The target is a DUF5753 domain-containing protein from the Terrabacteria group.

Target sequence: MTETMSGTTERTTVFKAPRGGVMTEEVGVITGELELLTAAEPDGTLVLRIRYAGAAEWYTVAGGPFRLHDPRDHEVLHEVLVSLLHRPQP

Starting binder: SEAEKIRFEFEHAARQLRKVKKLLKKAKKKGYDLKAVFEATELEVKMLIRVYGKTPEYKRILLELLQEIKEVVDAPQQ

Co-folded model of the target and the binder:
């Protein structure tokens, strides 16, 4: 967990995209090895960003943002997303 | 075969949803709200249904697991 200068709390995880890829608002579906970032803002807004692993540019995951009513939910939400997004290797 | 890869991937997804259910049961006992977590879970299950749901059994299992998770999230705090 990383806290920024603005008070935003961030979590990031690298994973292999699911079979259908991940829909983004900026460029449509992306796939391959990706990095998910979840950012909880002080007002409770949770923003989901994603990029190709190693790239500089972040995209916005479609379907967000979410409203956290409990800041503790951030860590659980990030873990759930990573668990469900990761495409296993045989 | 492609069918074997799809089955492997689906079985992993189902196992992860069962792990999610266990995780959310623990978080519920600790007093977590979990409303946003369920919304994120539902979004991901919709994706899984889009990818694997042409197989009726897989769609049935996914919907069943989502309902089980909803019941955990909706349970009264004790």
């Amino acid at each position: 967990m990383t806290e920024t200068m603005s008070g935003t709390t961030e979590r990031t995880t690298v994973f292999k995209a699911p079979r259908g890829g991940v829909m983004t608002e900026e460029v449509g579906v992306i796939t391959g090895e990706l990095e998910l970032l979840t950012a909880a803002e002080p007002d409770g807004t949770l923003v989901l960003r994603i990029r190709y692993a190693g790239a500089a540019e972040w995209y916005t995951v479609a379907g967000g943002p979410f409203r956290l009513h409990d800041p503790r939910d951030h860590e659980v939400l990030h873990e759930v997303l990573v668990s469900l997004l990761h495409r296993p290797q045989p | 075969s492609e069918a074997e890869k799809i089955r492997f991937e689906f079985e992993h997804a189902a196992r992860q949803l069962r792990k999610v259910k266990k995780l959310l049961k623990k978080a519920k006992k600790k007093g977590y709200d979990l409303k946003a977590v369920f919304e994120a879970t539902e979004l991901e299950v919709k994706m899984l249904i889009r990818v694997y749901g042409k197989t009726p059994e897989y769609k049935r299992i996914l919907l069943e697991l989502l309902q089980e998770i909803k019941e955990v999230v909706d349970a009264p705090q004790q």

Every structure and outcome here is a computed prediction, and none comes from a laboratory measurement.

## Trial 1: Leu43

With valine in place of Leu43 in its second helix, should we expect the binder to improve?

Prediction: Yes, improvement is expected.

Leucine rests against target Gly63, whereas valine only grazes Ala62 and Gly63. Elsewhere, binder Gln16 gains a hydrogen bond to the backbone of target Ser83, but other contacts lapse, so the cause is unclear. This variant becomes the working design.

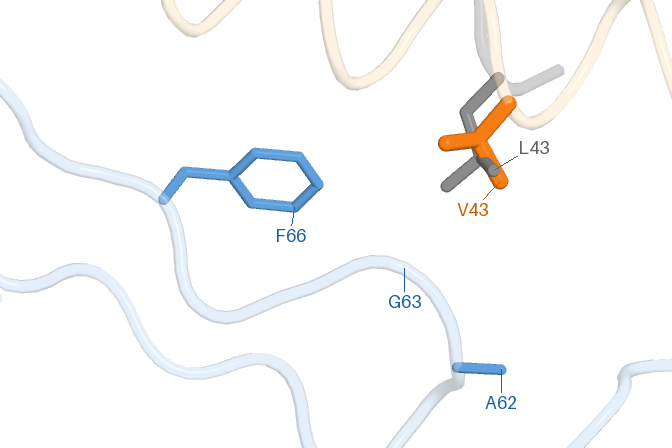
Valine in place of Leu43 near target Ala62, Gly63 and Phe66, with the old side chain gray, the new orange and target residues blue. The close-ups each come from a single predicted structure, whose polar contacts are dashed; a bond that most other predictions lack is treated as absent in the text.

## Trial 2: Tyr32 and Asp33

What happens to affinity with tryptophan in place of Tyr32 and asparagine in place of Asp33, in the loop between the binder's helices?

Prediction: Affinity falls sharply.

Tryptophan keeps tyrosine's contacts with target Arg72 and Val76 and adds Asp73. Asparagine meets target His69 and removes a negative charge near Asp73. However, binder Leu34 loses its backbone hydrogen bond to target Asp73, suggesting a disturbed loop. Neither swap can be blamed alone, and neither is kept.

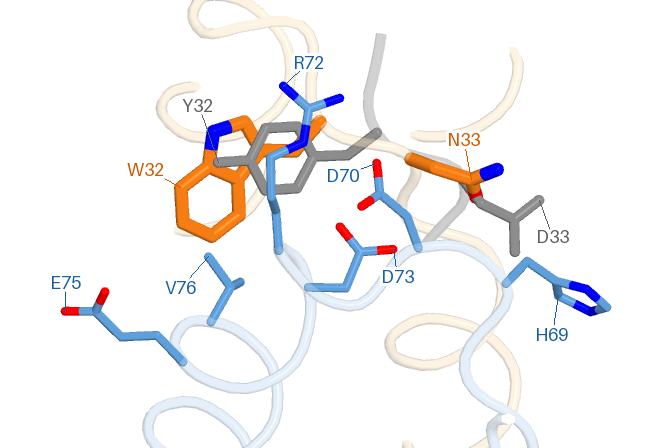
Tryptophan in place of Tyr32 and asparagine in place of Asp33, near target His69, Arg72 and Asp73.

## Trial 3: Met47

Is binding increased, decreased or unchanged with arginine in place of Met47 in the binder's second helix?

Prediction: Greatly increased.

Methionine has no stable partner in the working design. Arginine reaches target Pro18 and donates a hydrogen bond to the backbone of Leu84. A target helix ends here, and the exposed carbonyls at such ends generally favor positive charge, which may explain the gain. The swap is carried forward.

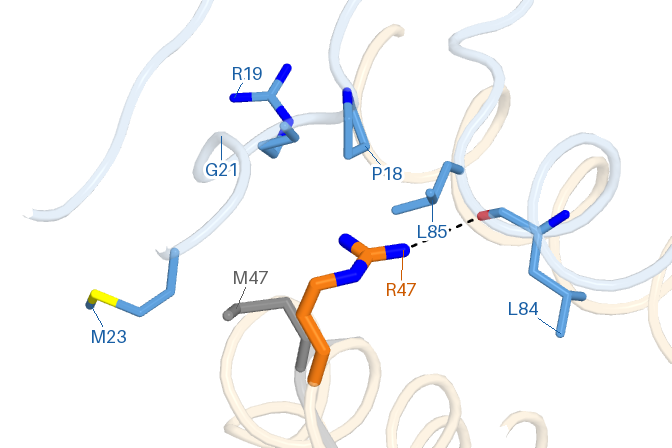
Arginine in place of Met47, near target Pro18 and Leu84.

## Trial 4: Thr41

Should the binder improve if we put tyrosine in place of Thr41 in its second helix?

Prediction: No, expect a steep decline.

Threonine brushes target Val80 and Leu84, and the much larger tyrosine only skims Leu84. Binder Phe8, Gln16 and Leu23 each lose an interaction, so accommodating the ring may shift the first helix. Threonine stays.

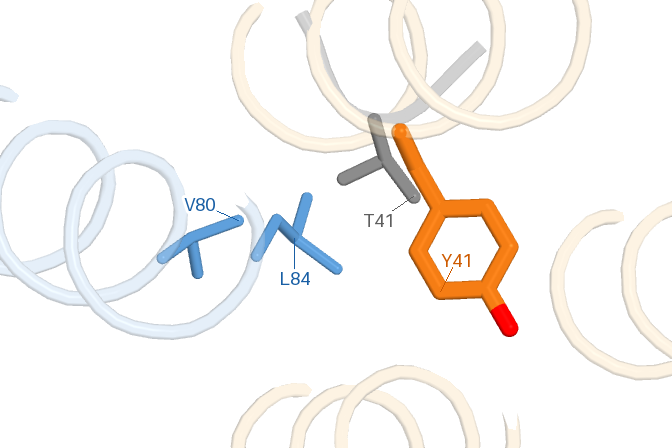
Tyrosine in place of Thr41, near target Val80 and Leu84.

## Trial 5: Glu44

How does affinity respond to valine in place of Glu44 in the binder's second helix?

Prediction: Affinity holds about steady.

Glutamate lies against target Leu81, Leu84 and Leu85, and valine still reaches Leu84 and Leu85. On this nonpolar patch, glutamate's carbon atoms may matter more than its charge. The working design keeps Glu44.

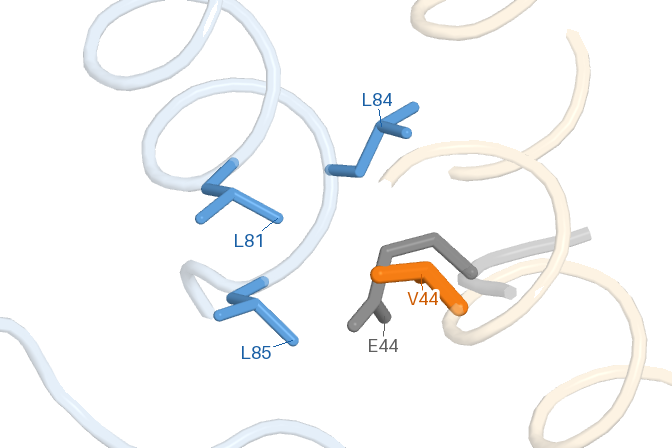
Valine in place of Glu44, near target Leu81, Leu84 and Leu85.

## Trial 6: Phe8

Does arginine in place of Phe8, in the binder's first helix, leave binding increased, decreased or unchanged?

Prediction: Decreased.

Phenylalanine lies along the target's tail at Pro88, Gln89 and Pro90, while arginine finds no lasting contact. Aromatic rings pair well with prolines, and losing that pairing probably accounts for the decline. The swap is dropped.

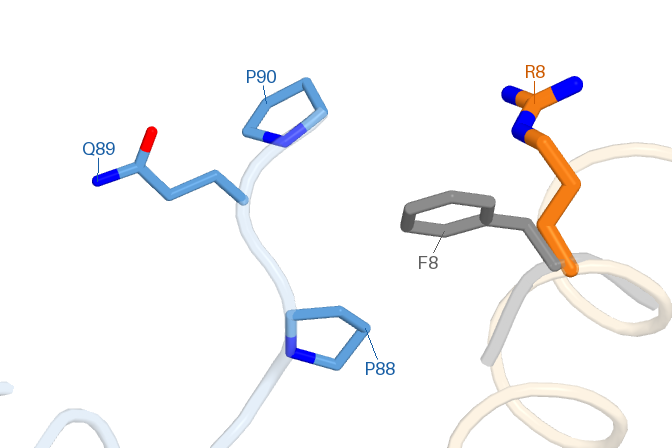
Arginine in place of Phe8, near target Pro88, Gln89 and Pro90.

## Trial 7: His12

Can we expect a better binder with arginine in place of His12 in its first helix?

Prediction: No, expect a large decline.

Both side chains touch target Pro88, so the direct contact does not explain the result. Binder Ile6 parts from target Arg19, and binder Gln16 rearranges at target Ser83, hinting that the helix sits differently. Histidine is retained.

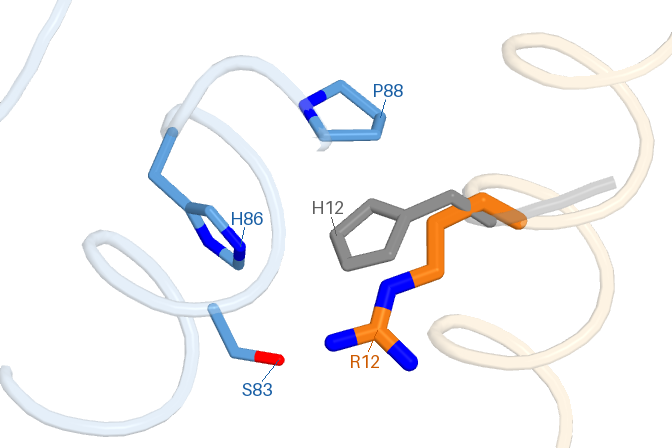
Arginine in place of His12, near target Ser83, His86 and Pro88.

## Trial 8: Leu34

What happens to affinity when the binder's loop has glycine in place of Leu34?

Prediction: Affinity drops steeply.

Leucine's backbone forms a hydrogen bond with target Asp73. Glycine loses it, and binder Lys30 and Gly31 lose their backbone bonds to target Arg72. Glycine's flexibility may loosen the loop, since even a backbone interaction can depend on the side chain. Leucine stays.

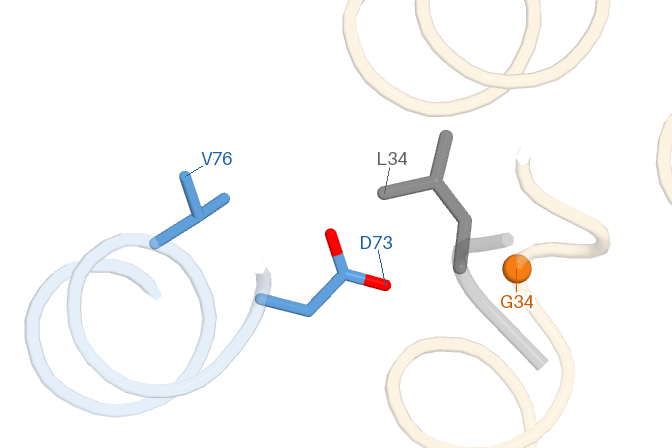
Glycine in place of Leu34, near target Asp73 and Val76.

## Trial 9: Leu34 and Arg47

Is binding increased, decreased or unchanged with methionine in place of Leu34 in the binder's loop and aspartate in place of Arg47 in its second helix?

Prediction: Greatly decreased.

Methionine touches target Asp73 and Val76 but lacks leucine's backbone bond. Aspartate gives up target Pro18 and Leu84 and only grazes Gly21. Negative charge plausibly suits that helix end poorly, but the two effects cannot be separated. Both swaps are discarded.

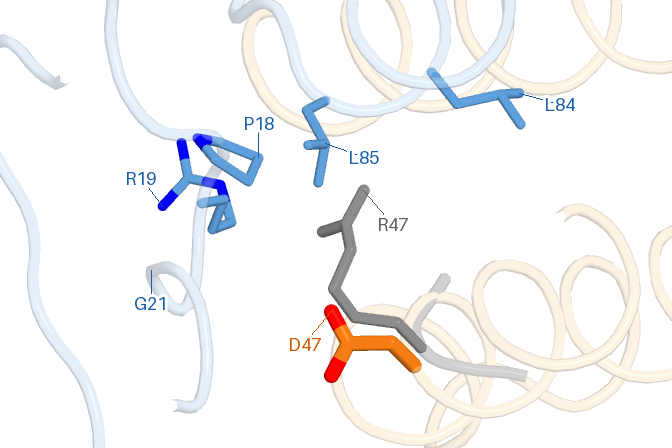
Aspartate in place of Arg47, near target Pro18, Gly21 and Leu84.

## Trial 10: Ala36

If we introduce serine in place of Ala36, early in the binder's second helix, should we expect improvement?

Prediction: No, expect a marked decline.

Alanine nestles against target Leu68, whereas serine makes only glancing contact with Leu68, Leu77 and their neighbors. A hydroxyl is costly to bury without a hydrogen-bond partner, which may be why so small a change matters. Alanine remains.

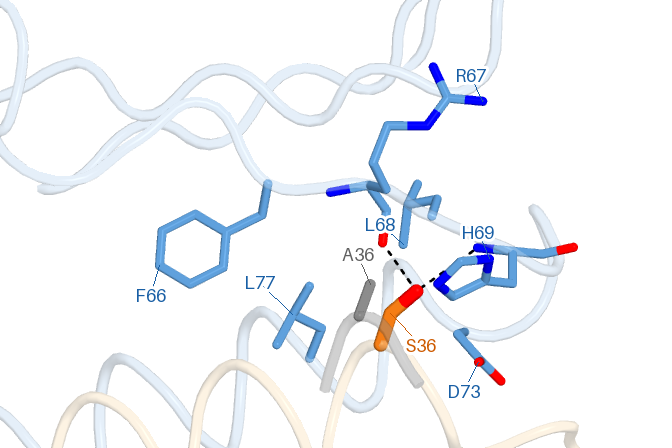
Serine in place of Ala36, near target Leu68, Asp73 and Leu77.

## Trial 11: Glu2

What does asparagine in place of Glu2, at the start of the binder's first helix, do to affinity?

Prediction: Affinity stays about level.

Glutamate forms a salt bridge with target Arg19, which asparagine scarcely reaches. That bridge seems dispensable, perhaps because binder Glu9 also pairs with the same arginine. The working design is unchanged.

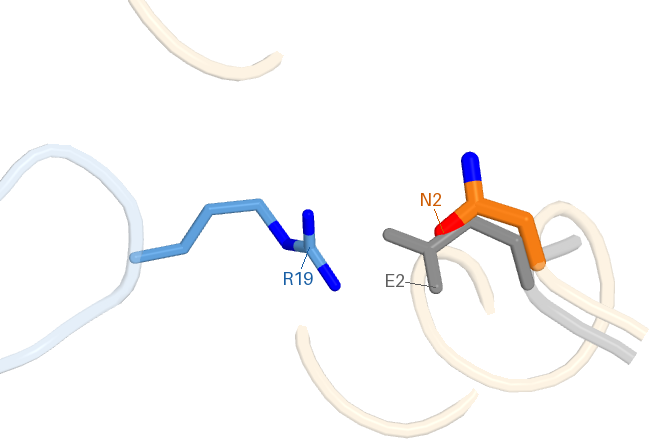
Asparagine in place of Glu2, near target Arg19.

## Trial 12: Leu24 and Glu44

With phenylalanine in place of Leu24 in the binder's first helix and arginine in place of Glu44 in its second, is binding increased, decreased or unchanged?

Prediction: Strongly decreased.

Phenylalanine loses leucine's light touch on target Val76 and Val80. Arginine trades target Leu81 for Pro18 and a hydrogen bond to the Leu84 backbone. Meanwhile, binder Phe8 leaves target Gln89 and Pro90. Either swap could be responsible, and neither is adopted.

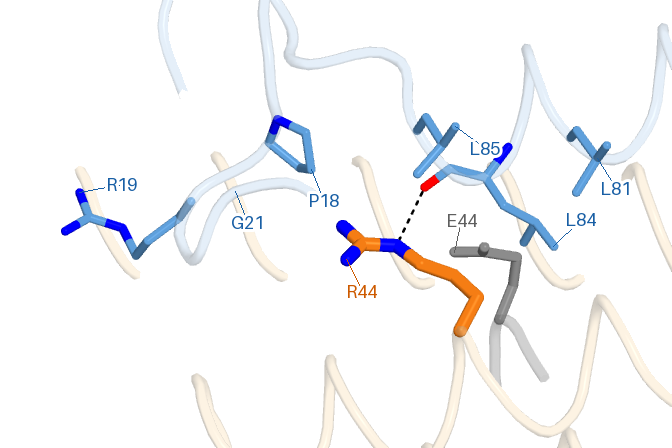
Arginine in place of Glu44, near target Pro18, Leu81 and Leu84.

## Trial 13: Tyr32 and Ala36

Should the binder improve with arginine in place of Tyr32 in its loop and methionine in place of Ala36 in its second helix?

Prediction: No, expect a severe decline.

In the working design, tyrosine meets target Arg72 and Val76, and alanine meets Leu68. The variant cannot be placed reliably on the target, so its contacts are unknown. Losing the ring or crowding alanine's site are both possible causes. Both swaps are dropped.

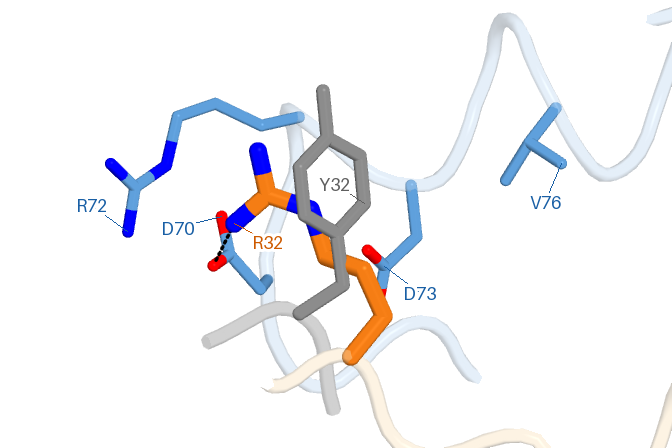
Arginine in place of Tyr32, with target Arg72, Asp73 and Val76.

## Trial 14: His12 and Ala13

What happens to affinity with tyrosine in place of both His12 and Ala13 in the binder's first helix?

Prediction: Affinity rises.

Binder Tyr12 touches target Pro88 as histidine does. Where alanine has no regular partner, binder Tyr13 reaches target Leu84, His86 and Pro88 and hydrogen-bonds to the His86 backbone. Filling this space may help, though neither swap is tested alone. Both enter the working design.

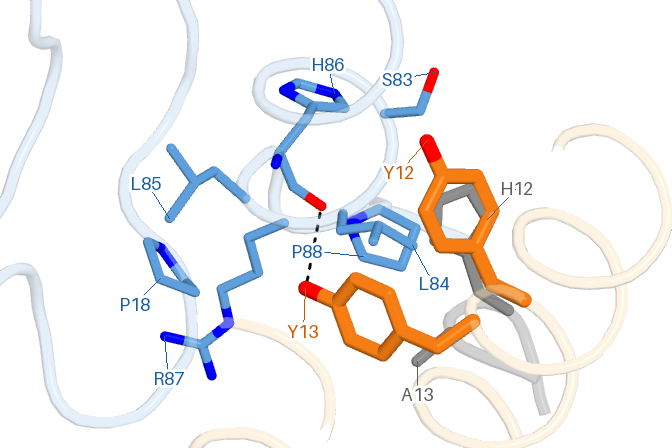
Tyrosine in place of both His12 and Ala13, near target Leu84, His86 and Pro88.

## Trial 15: Arg47

Is binding increased, decreased or unchanged by lysine in place of Arg47 in the binder's second helix?

Prediction: Essentially unchanged.

Lysine loses arginine's contact with target Pro18 and its bond to Leu84, and merely brushes Ala62. This suggests that the positive charge they share matters more than those particular contacts. Arginine stays.

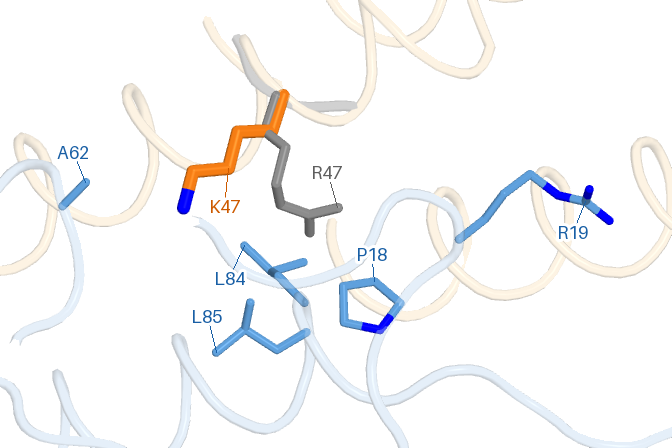
Lysine in place of Arg47, near target Pro18, Ala62 and Leu84.

## Trial 16: Leu23

Would we expect lysine in place of Leu23, in the binder's first helix, to bring an improvement?

Prediction: No, expect no meaningful change.

Leucine leans on target Val76 and Glu79. Lysine keeps the Val76 contact and forms a salt bridge with Glu79. Water competes for exposed charges, so the bridge may only offset the lost packing. The working design keeps leucine.

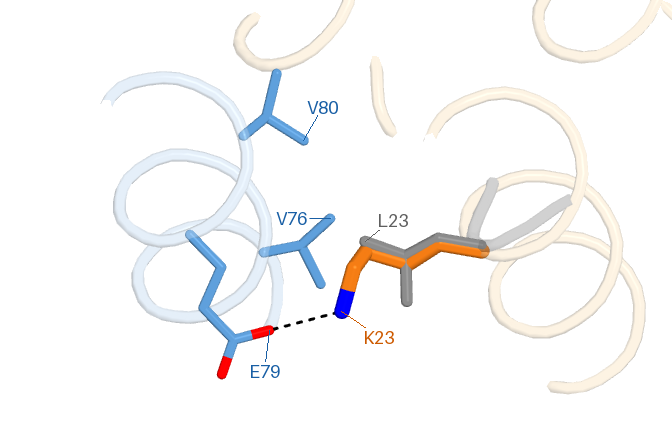
Lysine in place of Leu23, near target Val76 and Glu79.

## Trial 17: Val43

How does affinity respond to tryptophan in place of Val43 in the binder's second helix?

Prediction: Affinity holds roughly steady.

Valine now has no persistent contact, while tryptophan spreads across target Leu48, Val61, Gly63, Phe66 and Leu81. The contacts do not explain why this broader footprint brings no gain. Valine is retained.

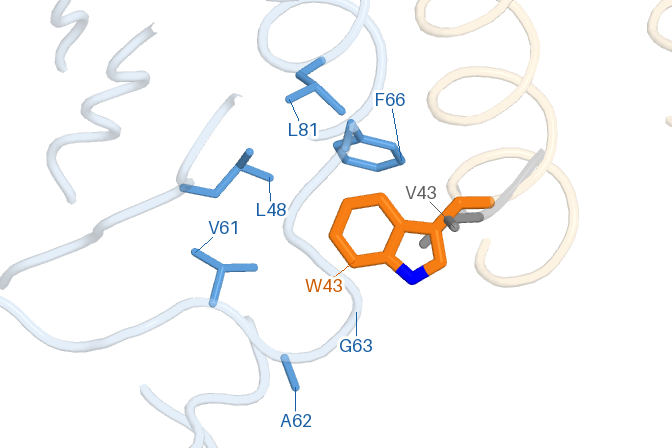
Tryptophan in place of Val43, near target Leu48, Val61, Phe66 and Leu81.

## What the target wants

The best design has tyrosine in place of both His12 and Ala13, valine in place of Leu43 and arginine in place of Met47. It is predicted to bind far better than the start, with a confidently modelled interface.

Final binder: SEAEKIRFEFEYYARQLRKVKKLLKKAKKKGYDLKAVFEATEVEVKRLIRVYGKTPEYKRILLELLQEIKEVVDAPQQ

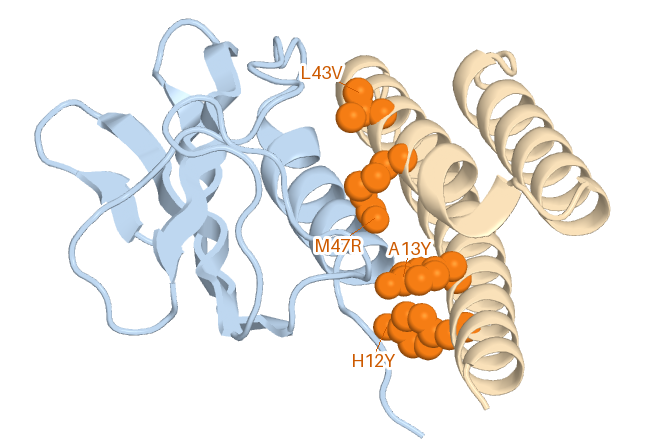
The final complex, with the target pale blue, the binder pale orange and side chains that differ from the start as orange spheres.

The predictions favor a largely nonpolar face, including binder Leu17, Val20, Val37 and Ala40, against the target helix bearing Val76, Leu77, Val80 and Leu84. Along the target's tail around Pro88, they favor aromatic rings: phenylalanine at binder position 8 and the tyrosine pair at 12 and 13. Near the end of the target helix, they favor arginine or lysine at binder position 47.

The binder's loop does best with Tyr32, Asp33 and Leu34 intact, its backbone bonded to target Asp70, Arg72 and Asp73, and small, nonpolar binder Ala36 against target Leu68. Binder positions 2, 23 and 44 tolerate the single swaps tried, while at 43 valine beats leucine and tryptophan adds nothing.

In the binder, the predictions argue against arginine at 8 or 12, glycine at 34, serine at 36 and tyrosine at 41, and less certainly against negative charge at 47. An added contact or salt bridge does not by itself improve predicted binding.